# A minibinder for an Armatimonadota tetratricopeptide repeat protein

The binder covers a mostly helical surface of this tetratricopeptide repeat protein from an Armatimonadota bacterium, where small and nonpolar side chains lie among charged ones.

Target sequence: MEDGGYYEKGLEALKAGDNEAAIKLLEEASRNTPDDWRVFNVLGAAYAGKGLYEKAIGAFKAAEQLAPKVASIHYNIAQAYEAAGIFSEADYEYEKALQIDPNYAKAKSAREALRERMKHLKQQ

Starting 93-residue binder: EREREREREEIIEKILRFARKYAGDNPDLVYFAFRFVIVVRNSSSDDDEEDDLAVDMMYAALKRAIKRYFGKSDKKKYEEFMKLIDELSRLRQ

A model of the two together, with the target as the first chain:
Amino acid sequence: MEDGGYYEKGLEALKAGDNEAAIKLLEEASRNTPDDWRVFNVLGAAYAGKGLYEKAIGAFKAAEQLAPKVASIHYNIAQAYEAAGIFSEADYEYEKALQIDPNYAKAKSAREALRERMKHLKQQ
Amino acid sequence: EREREREREEIIEKILRFARKYAGDNPDLVYFAFRFVIVVRNSSSDDDEEDDLAVDMMYAALKRAIKRYFGKSDKKKYEEFMKLIDELSRLRQ
């Protein structure tokens, strides 16, 4: 079967909140176009939305390997770690996004919020 | 458009007020309510797929926080809060 639009259909399913369908479609897309970092980036988010954080990180790392200079991949990794409650790793990934794109307002704002939360947890 | 933005901001205020009301021993609830609101506000000013991914991830995180604090102990508050975040998710589309 040709690509069949699995990436686009998977993204549509994710937008509709159907992460289970999104995962199935995006896994198929990843087999059809294994060199397309966008597929792994969206697949990672779909896994994270289901709470499958180990799989999410694995998919995001595949995207990073294919496209090491895309700041939004690190922004997404950070958010997955954040959603999983692994705040130190989230902070590191937000920093990496900002190293790639210092003007990345979304990553900067997210990191500021996270660091405020982390400061509260330290209770010094 | 402008009317949709006003509706969105009204729901955001309800979400944040609800989270603050129960923030006592629920620091994750307030935090993830804030994070969800921020990613939704970003999506209203930007049409890229990045915002869709952020909203999906923060929605899930907030839902988990709401369920942890209200799921069995206060089904009514759980349902009320979920109604607000689901409504906001629809309006950003």

All structures and binding effects here come from computation, not measurement. Each round makes substitutions in the binder and compares the result with the running best, initially the starting design.

## F32T/D51E

Binder F32 rests on target E82, A83 and F87, while binder D51 forms a salt bridge with target K106. What does F32T/D51E do?

The modelled interaction gets much weaker. The pose shifts, T32 makes no lasting contact, and E51 moves to target W37, S72 and N76. Keeping the charge does not preserve that bridge here.

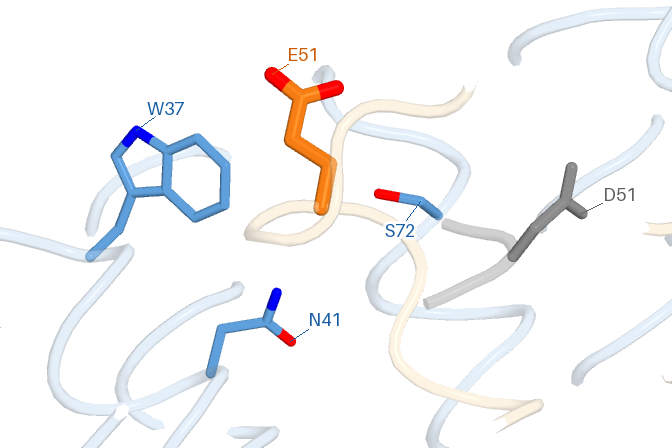
D51E near target W37, N41 and S72, with the old binder overlaid on the new pose (old side chain gray, new orange, target blue). Dashes in these pictures mark polar contacts in a single prediction; some don't hold up in repeat predictions, and the text doesn't count them.

## D46E/D51K

What if binder D46, a loop residue off the interface, becomes glutamate and D51, paired with target K106, becomes lysine?

This is a far poorer predicted binder, with no reliable pose. K51 may repel the lysine that aspartate attracted.

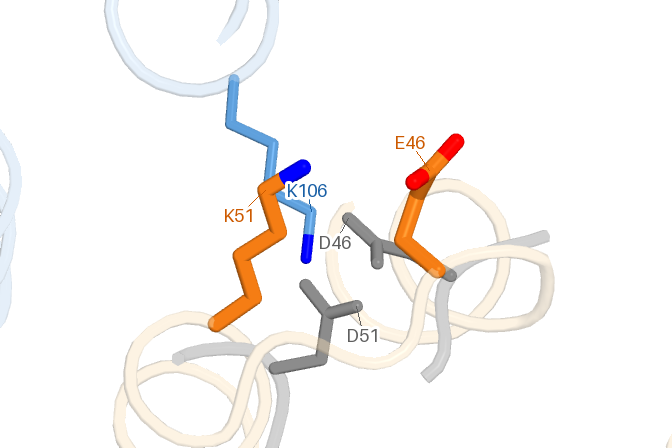
D46E/D51K with target K106.

## E49Y/R64K

Binder E49 hydrogen-bonds to target Y7 and touches L11; binder R64 grazes target A83. How does E49Y/R64K fare?

It is predicted to diminish binding sharply. Y49 keeps only L11, K64 has no steady partner, and binder E50 loses its bridge to target K106. Lost polar links may be responsible.

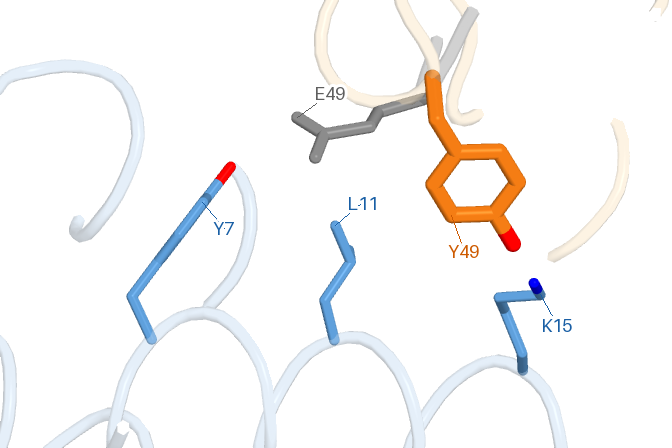
E49Y with target Y7, L11 and K15.

## Y31R/R35H

Binder Y31 hydrogen-bonds to target E82 and lies against A113, L114 and R117. Binder R35 pairs with target E82, touches A110 and hydrogen-bonds to Y94. What follows from Y31R/R35H?

The modelled interaction becomes far weaker, and no dependable pose emerges. Histidine is shorter than arginine and usually neutral, so it probably cannot replace the E82 bridge.

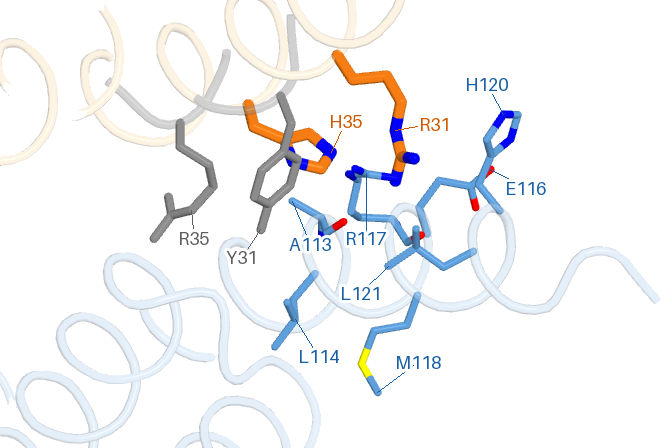
Y31R/R35H overlaid on the earlier pose, near target A113, L114 and R117.

## L53Y/A60L

On the binder's third helix, L53 sits against target V42 and A45, and A60 against target G49. What about L53Y/A60L?

The result is a much poorer predicted binder that cannot be placed confidently. Either larger side chain might crowd this surface.

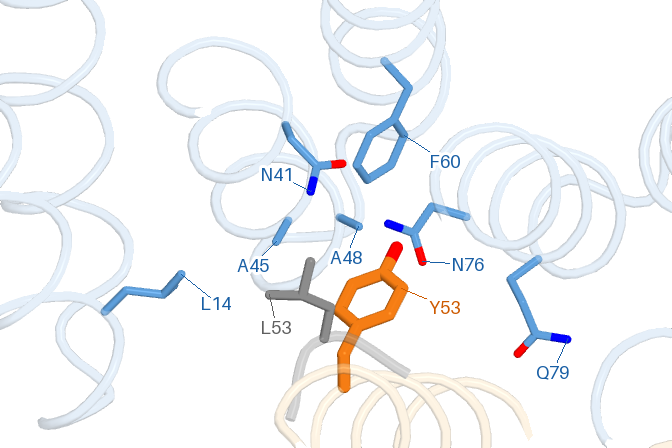
L53Y with target L14, N41, A45 and N76.

## Y31H/F32I

Binder Y31 and F32 together cover target E82, A83, F87, A113, L114 and R117. How does Y31H/F32I compare?

Binding is predicted to diminish greatly. H31 holds only target R117, and I32 loses steady contact. The smaller side chains apparently leave the nonpolar patch uncovered.

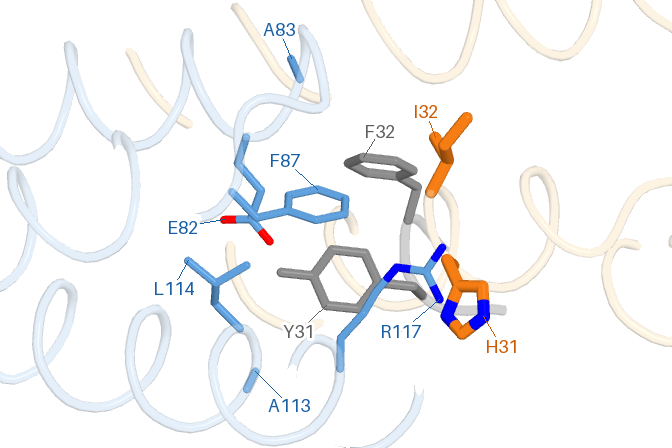
Y31H/F32I with target E82, F87, L114 and R117.

## E50Q/A61L

Binder E50 lies against target Y75, hydrogen-bonds to Y104 and pairs with K106; binder A61 touches target A83. What does E50Q/A61L bring?

The modelled interaction is much weaker. Q50 turns to target Y7, W37, R38 and N41, while L61 adds target Y53. These contacts may not repay the lost salt bridge.

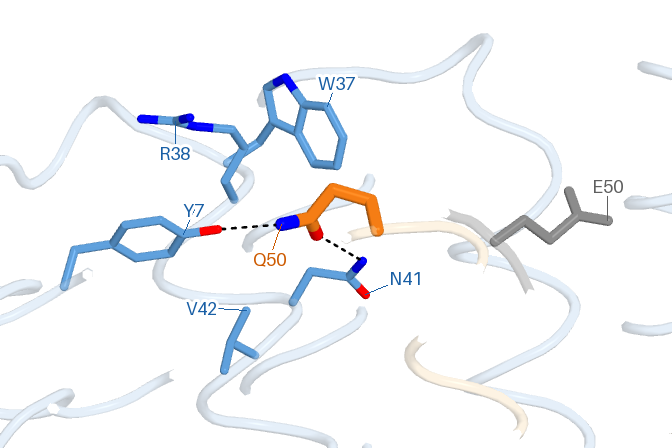
E50Q near target Y7, W37, R38 and N41, with the old binder overlaid on the new pose.

## E50F/M57A

Binder E50 engages target Y75, Y104 and K106, and binder M57 nestles among target A45, A48, N76, Q79 and A80. What happens with E50F/M57A?

It makes a far poorer predicted binder, with an uncertain pose. Removing a charge pair and emptying a pocket could both contribute.

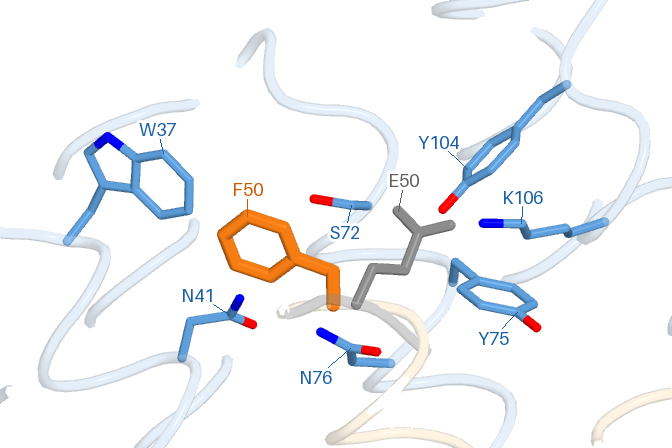
E50F overlaid on the earlier pose, near target Y75, Y104 and K106.

## E49Q/M57L

What if binder E49, bonded to target Y7, becomes glutamine and M57, in the pocket by target A45 and N76, becomes leucine?

The modelled interaction gets weaker. Q49 touches target L11 but loses the Y7 bond. L57 keeps target A48, Q79 and A80 but misses A45 and N76, suggesting that branched leucine lacks methionine's reach.

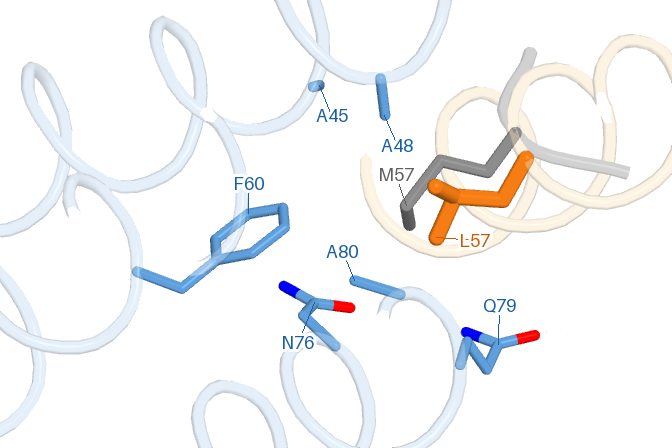
M57L with target A45, A48, N76, Q79 and A80.

## D51Y/A54L

Binder D51 pairs with target K106, and binder A54 brushes target Y75 and Q79. Where does D51Y/A54L lead?

It leads to a much poorer predicted binder without a trustworthy pose. Tyrosine cannot form the salt bridge, and leucine may lack room.

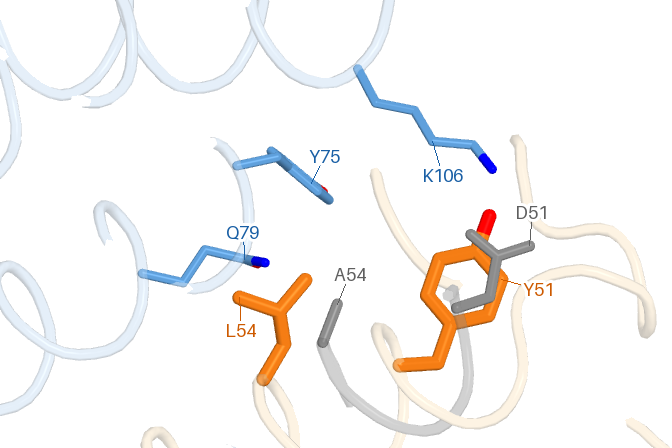
D51Y/A54L overlaid on the earlier pose, near target Y75, Q79 and K106.

## Y31W/E50D

Binder Y31 spans target E82, A113, L114 and R117, and binder E50 reaches target Y104 and K106. What is the effect of Y31W/E50D?

The pair is predicted to diminish binding substantially. W31 retains most of tyrosine's contacts, but D50 bonds to target S72 and N76 instead. Aspartate may be too short for glutamate's partners, though tryptophan could share the blame.

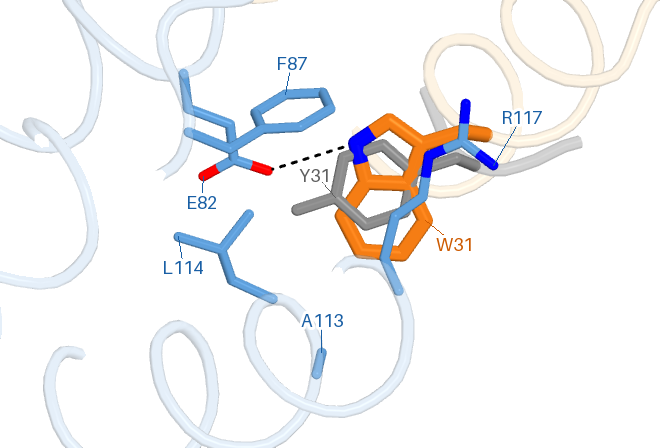
Y31W with target E82, A113, L114 and R117.

## F32H/D56Y

Binder F32 covers target E82, A83 and F87; binder D56 touches target L14 and hydrogen-bonds to N19. How does F32H/D56Y perform?

The modelled interaction weakens greatly. Y56 lies on target L14 and K15, while H32 only skims target E82 and A83. A smaller, more polar ring probably suits that patch less well.

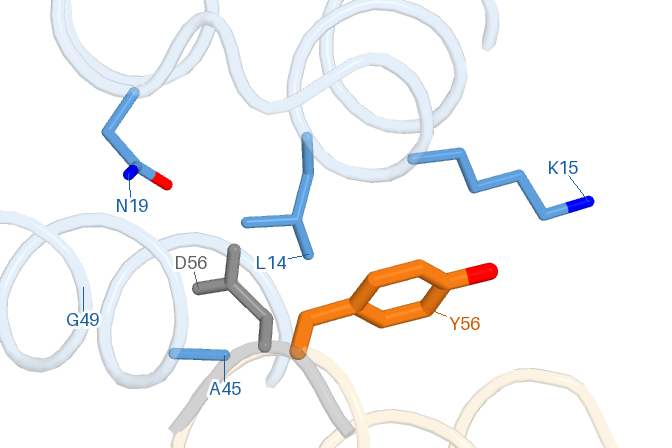
D56Y with target L14, K15 and N19.

## Y31A/I38A

Binder Y31 contacts target E82, A113, L114 and R117, whereas binder I38 has no steady partner. What comes of Y31A/I38A?

Predicted binding is heavily diminished, and the pose is unresolved. Losing tyrosine's ring and hydroxyl is a plausible cause.

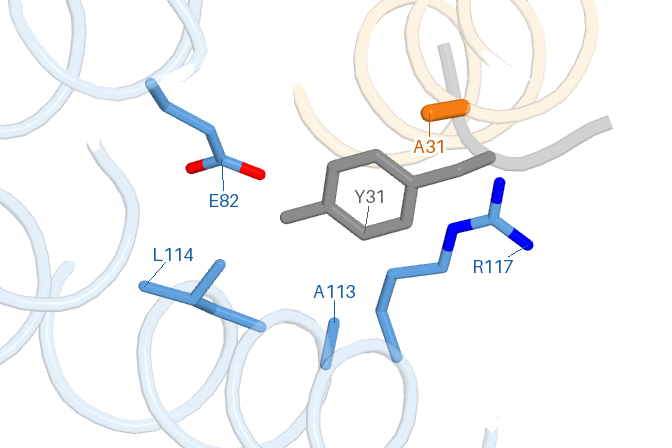
Y31A with target E82, A113, L114 and R117.

## Y31W/D51T

What if binder Y31, bonded to target E82, becomes tryptophan while D51, paired with target K106, becomes threonine?

This variant is a far poorer predicted binder and has no credible pose. W31 found a pose alongside D50, which tentatively points to the charge lost at position 51.

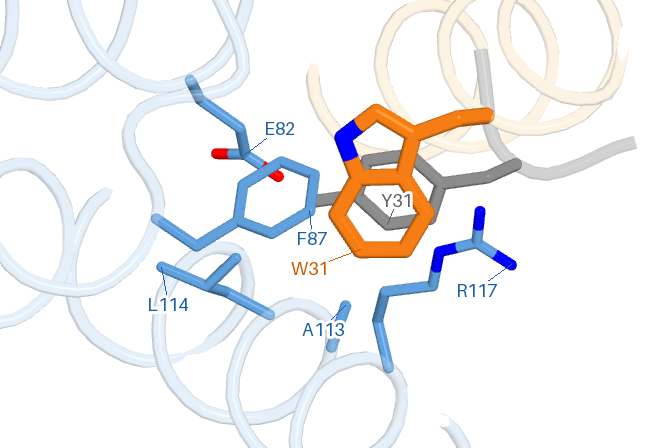
Y31W with target E82, F87, L114 and R117.

## I38Q/S89Y

Neither I38, on the binder's second helix, nor S89, on its fourth, steadily touches the target. What does I38Q/S89Y change?

It is predicted to boost binding and becomes the running best, so both substitutions carry forward. Q38 brushes target S109, A110 and A113, and Y89 grazes target L14 and G17. Binder R92 gains a hydrogen bond to target K15's backbone, while binder D56 loses its bond to target N19 and loosens on L14. These modest changes do not clearly explain the gain.

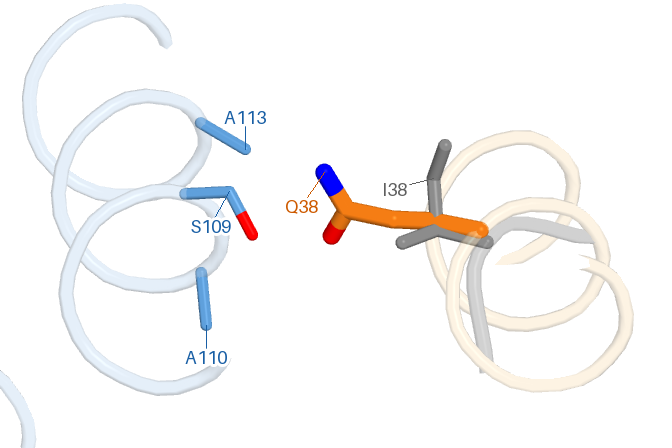
I38Q with target S109, A110 and A113.

## E50I/A60Y

Binder E50 still engages target Y75, Y104 and K106, and binder A60 touches target G49. What does E50I/A60Y do to the new running best?

The modelled interaction gets far weaker. Y60 spreads over target G49, K50 and G51, but I50 touches only target W37. The lost polar links probably outweigh the added packing.

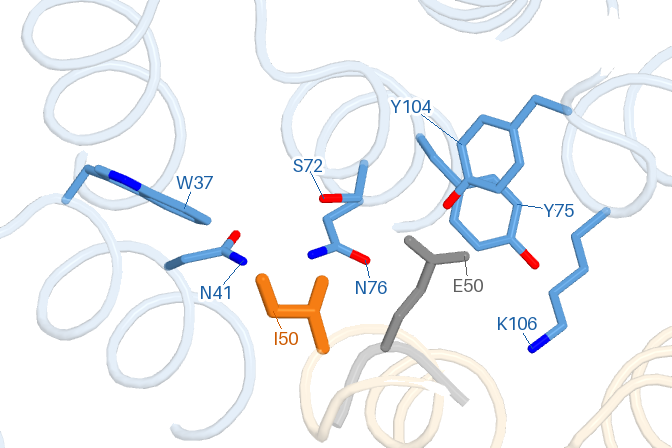
E50I with target W37, Y75, Y104 and K106.

## R35G/E49F

Binder R35 links to target E82 and Y94, and binder E49 to target Y7. How does R35G/E49F turn out?

It is a much poorer predicted binder, and no convincing pose appears. Neither new residue can make those side-chain bonds, and glycine may also loosen the helix.

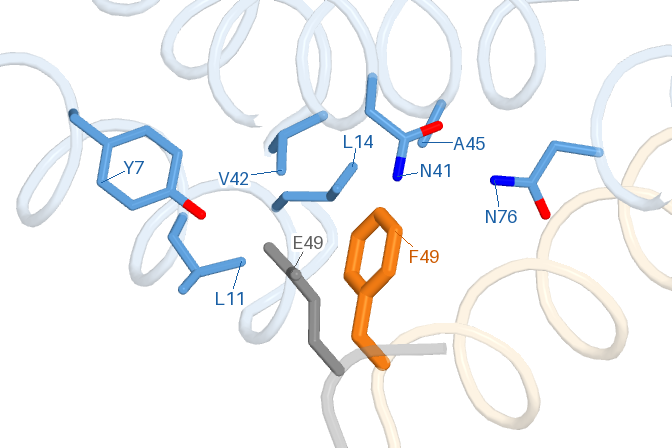
E49F with target Y7, L11 and V42.

## E50P/A60M

What if binder E50, linked to target Y104 and K106, becomes proline and A60, against target G49, becomes methionine?

Binding is predicted to diminish. P50 only grazes target N41, and M60 stays on G49. Binder D51 also loses target K106, but binder D52 takes it up, perhaps cushioning the loss.

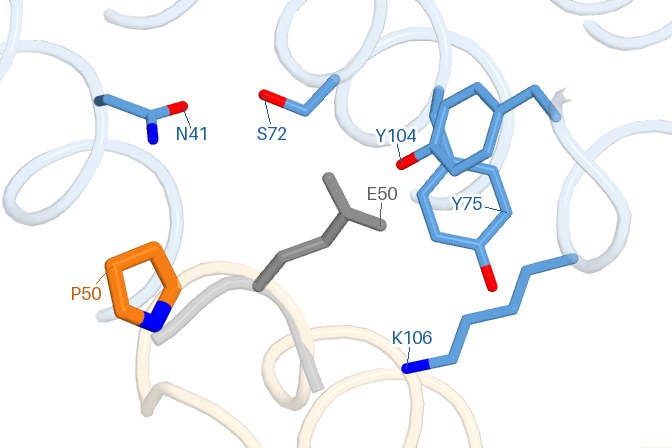
E50P with target N41, Y75, Y104 and K106.

## P27D/D56I

Binder P27 rests against target R117, and binder D56 now just brushes target L14. What results from P27D/D56I?

The design is a better predicted binder and becomes the running best. D27 forms a salt bridge with R117, I56 settles against L14, and binder D52 gains a bridge to target K15. Matching acid to arginine and a nonpolar side chain to leucine could each help; their effects are not separated.

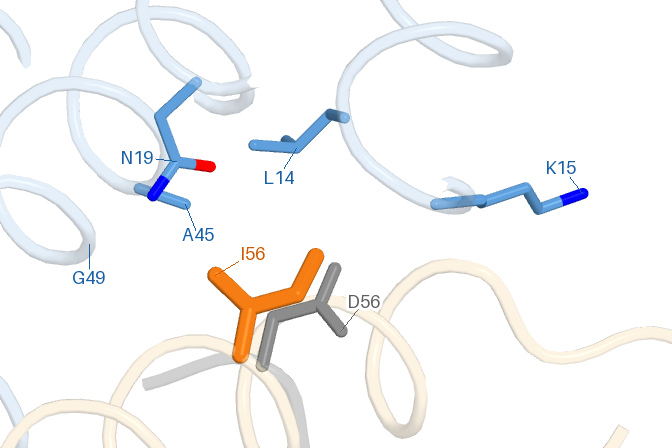
D56I with target L14, K15 and N19.

## What this target wants from a binder

The best design overall adds I38Q/S89Y and P27D/D56I to the start. It has a confidently modelled interface and is a better predicted binder.

Final sequence: EREREREREEIIEKILRFARKYAGDNDDLVYFAFRFVQVVRNSSSDDDEEDDLAVIMMYAALKRAIKRYFGKSDKKKYEEFMKLIDELYRLRQ

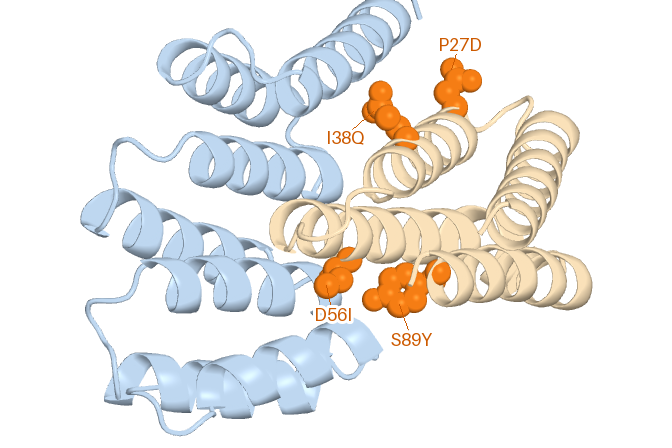
The whole final complex, target pale blue and binder pale orange, with changed side chains as orange spheres.

The predictions favor acids facing the target's basic residues: binder D48, E50 and D51 around K106, D27 and D28 at R117, and D52 at K15. They also favor binder R35 against target E82 and Y94, and binder E49 bonded to target Y7.

For packing, they favor aromatic binder Y31 and F32 around target E82, A83 and L114, flexible M57 in the pocket by target A45 and A80, and aliphatic L53 and I56 against target V42 and L14, respectively. Binder Q38 and Y89 accompany a predicted gain at the rim, for unclear reasons.

The predictions argue against altering the charge or length of binder E50 and D51, replacing Y31, F32 or R35, or enlarging A54, A60 and A61. Because every substitution came with a partner, these preferences for individual positions remain inferences.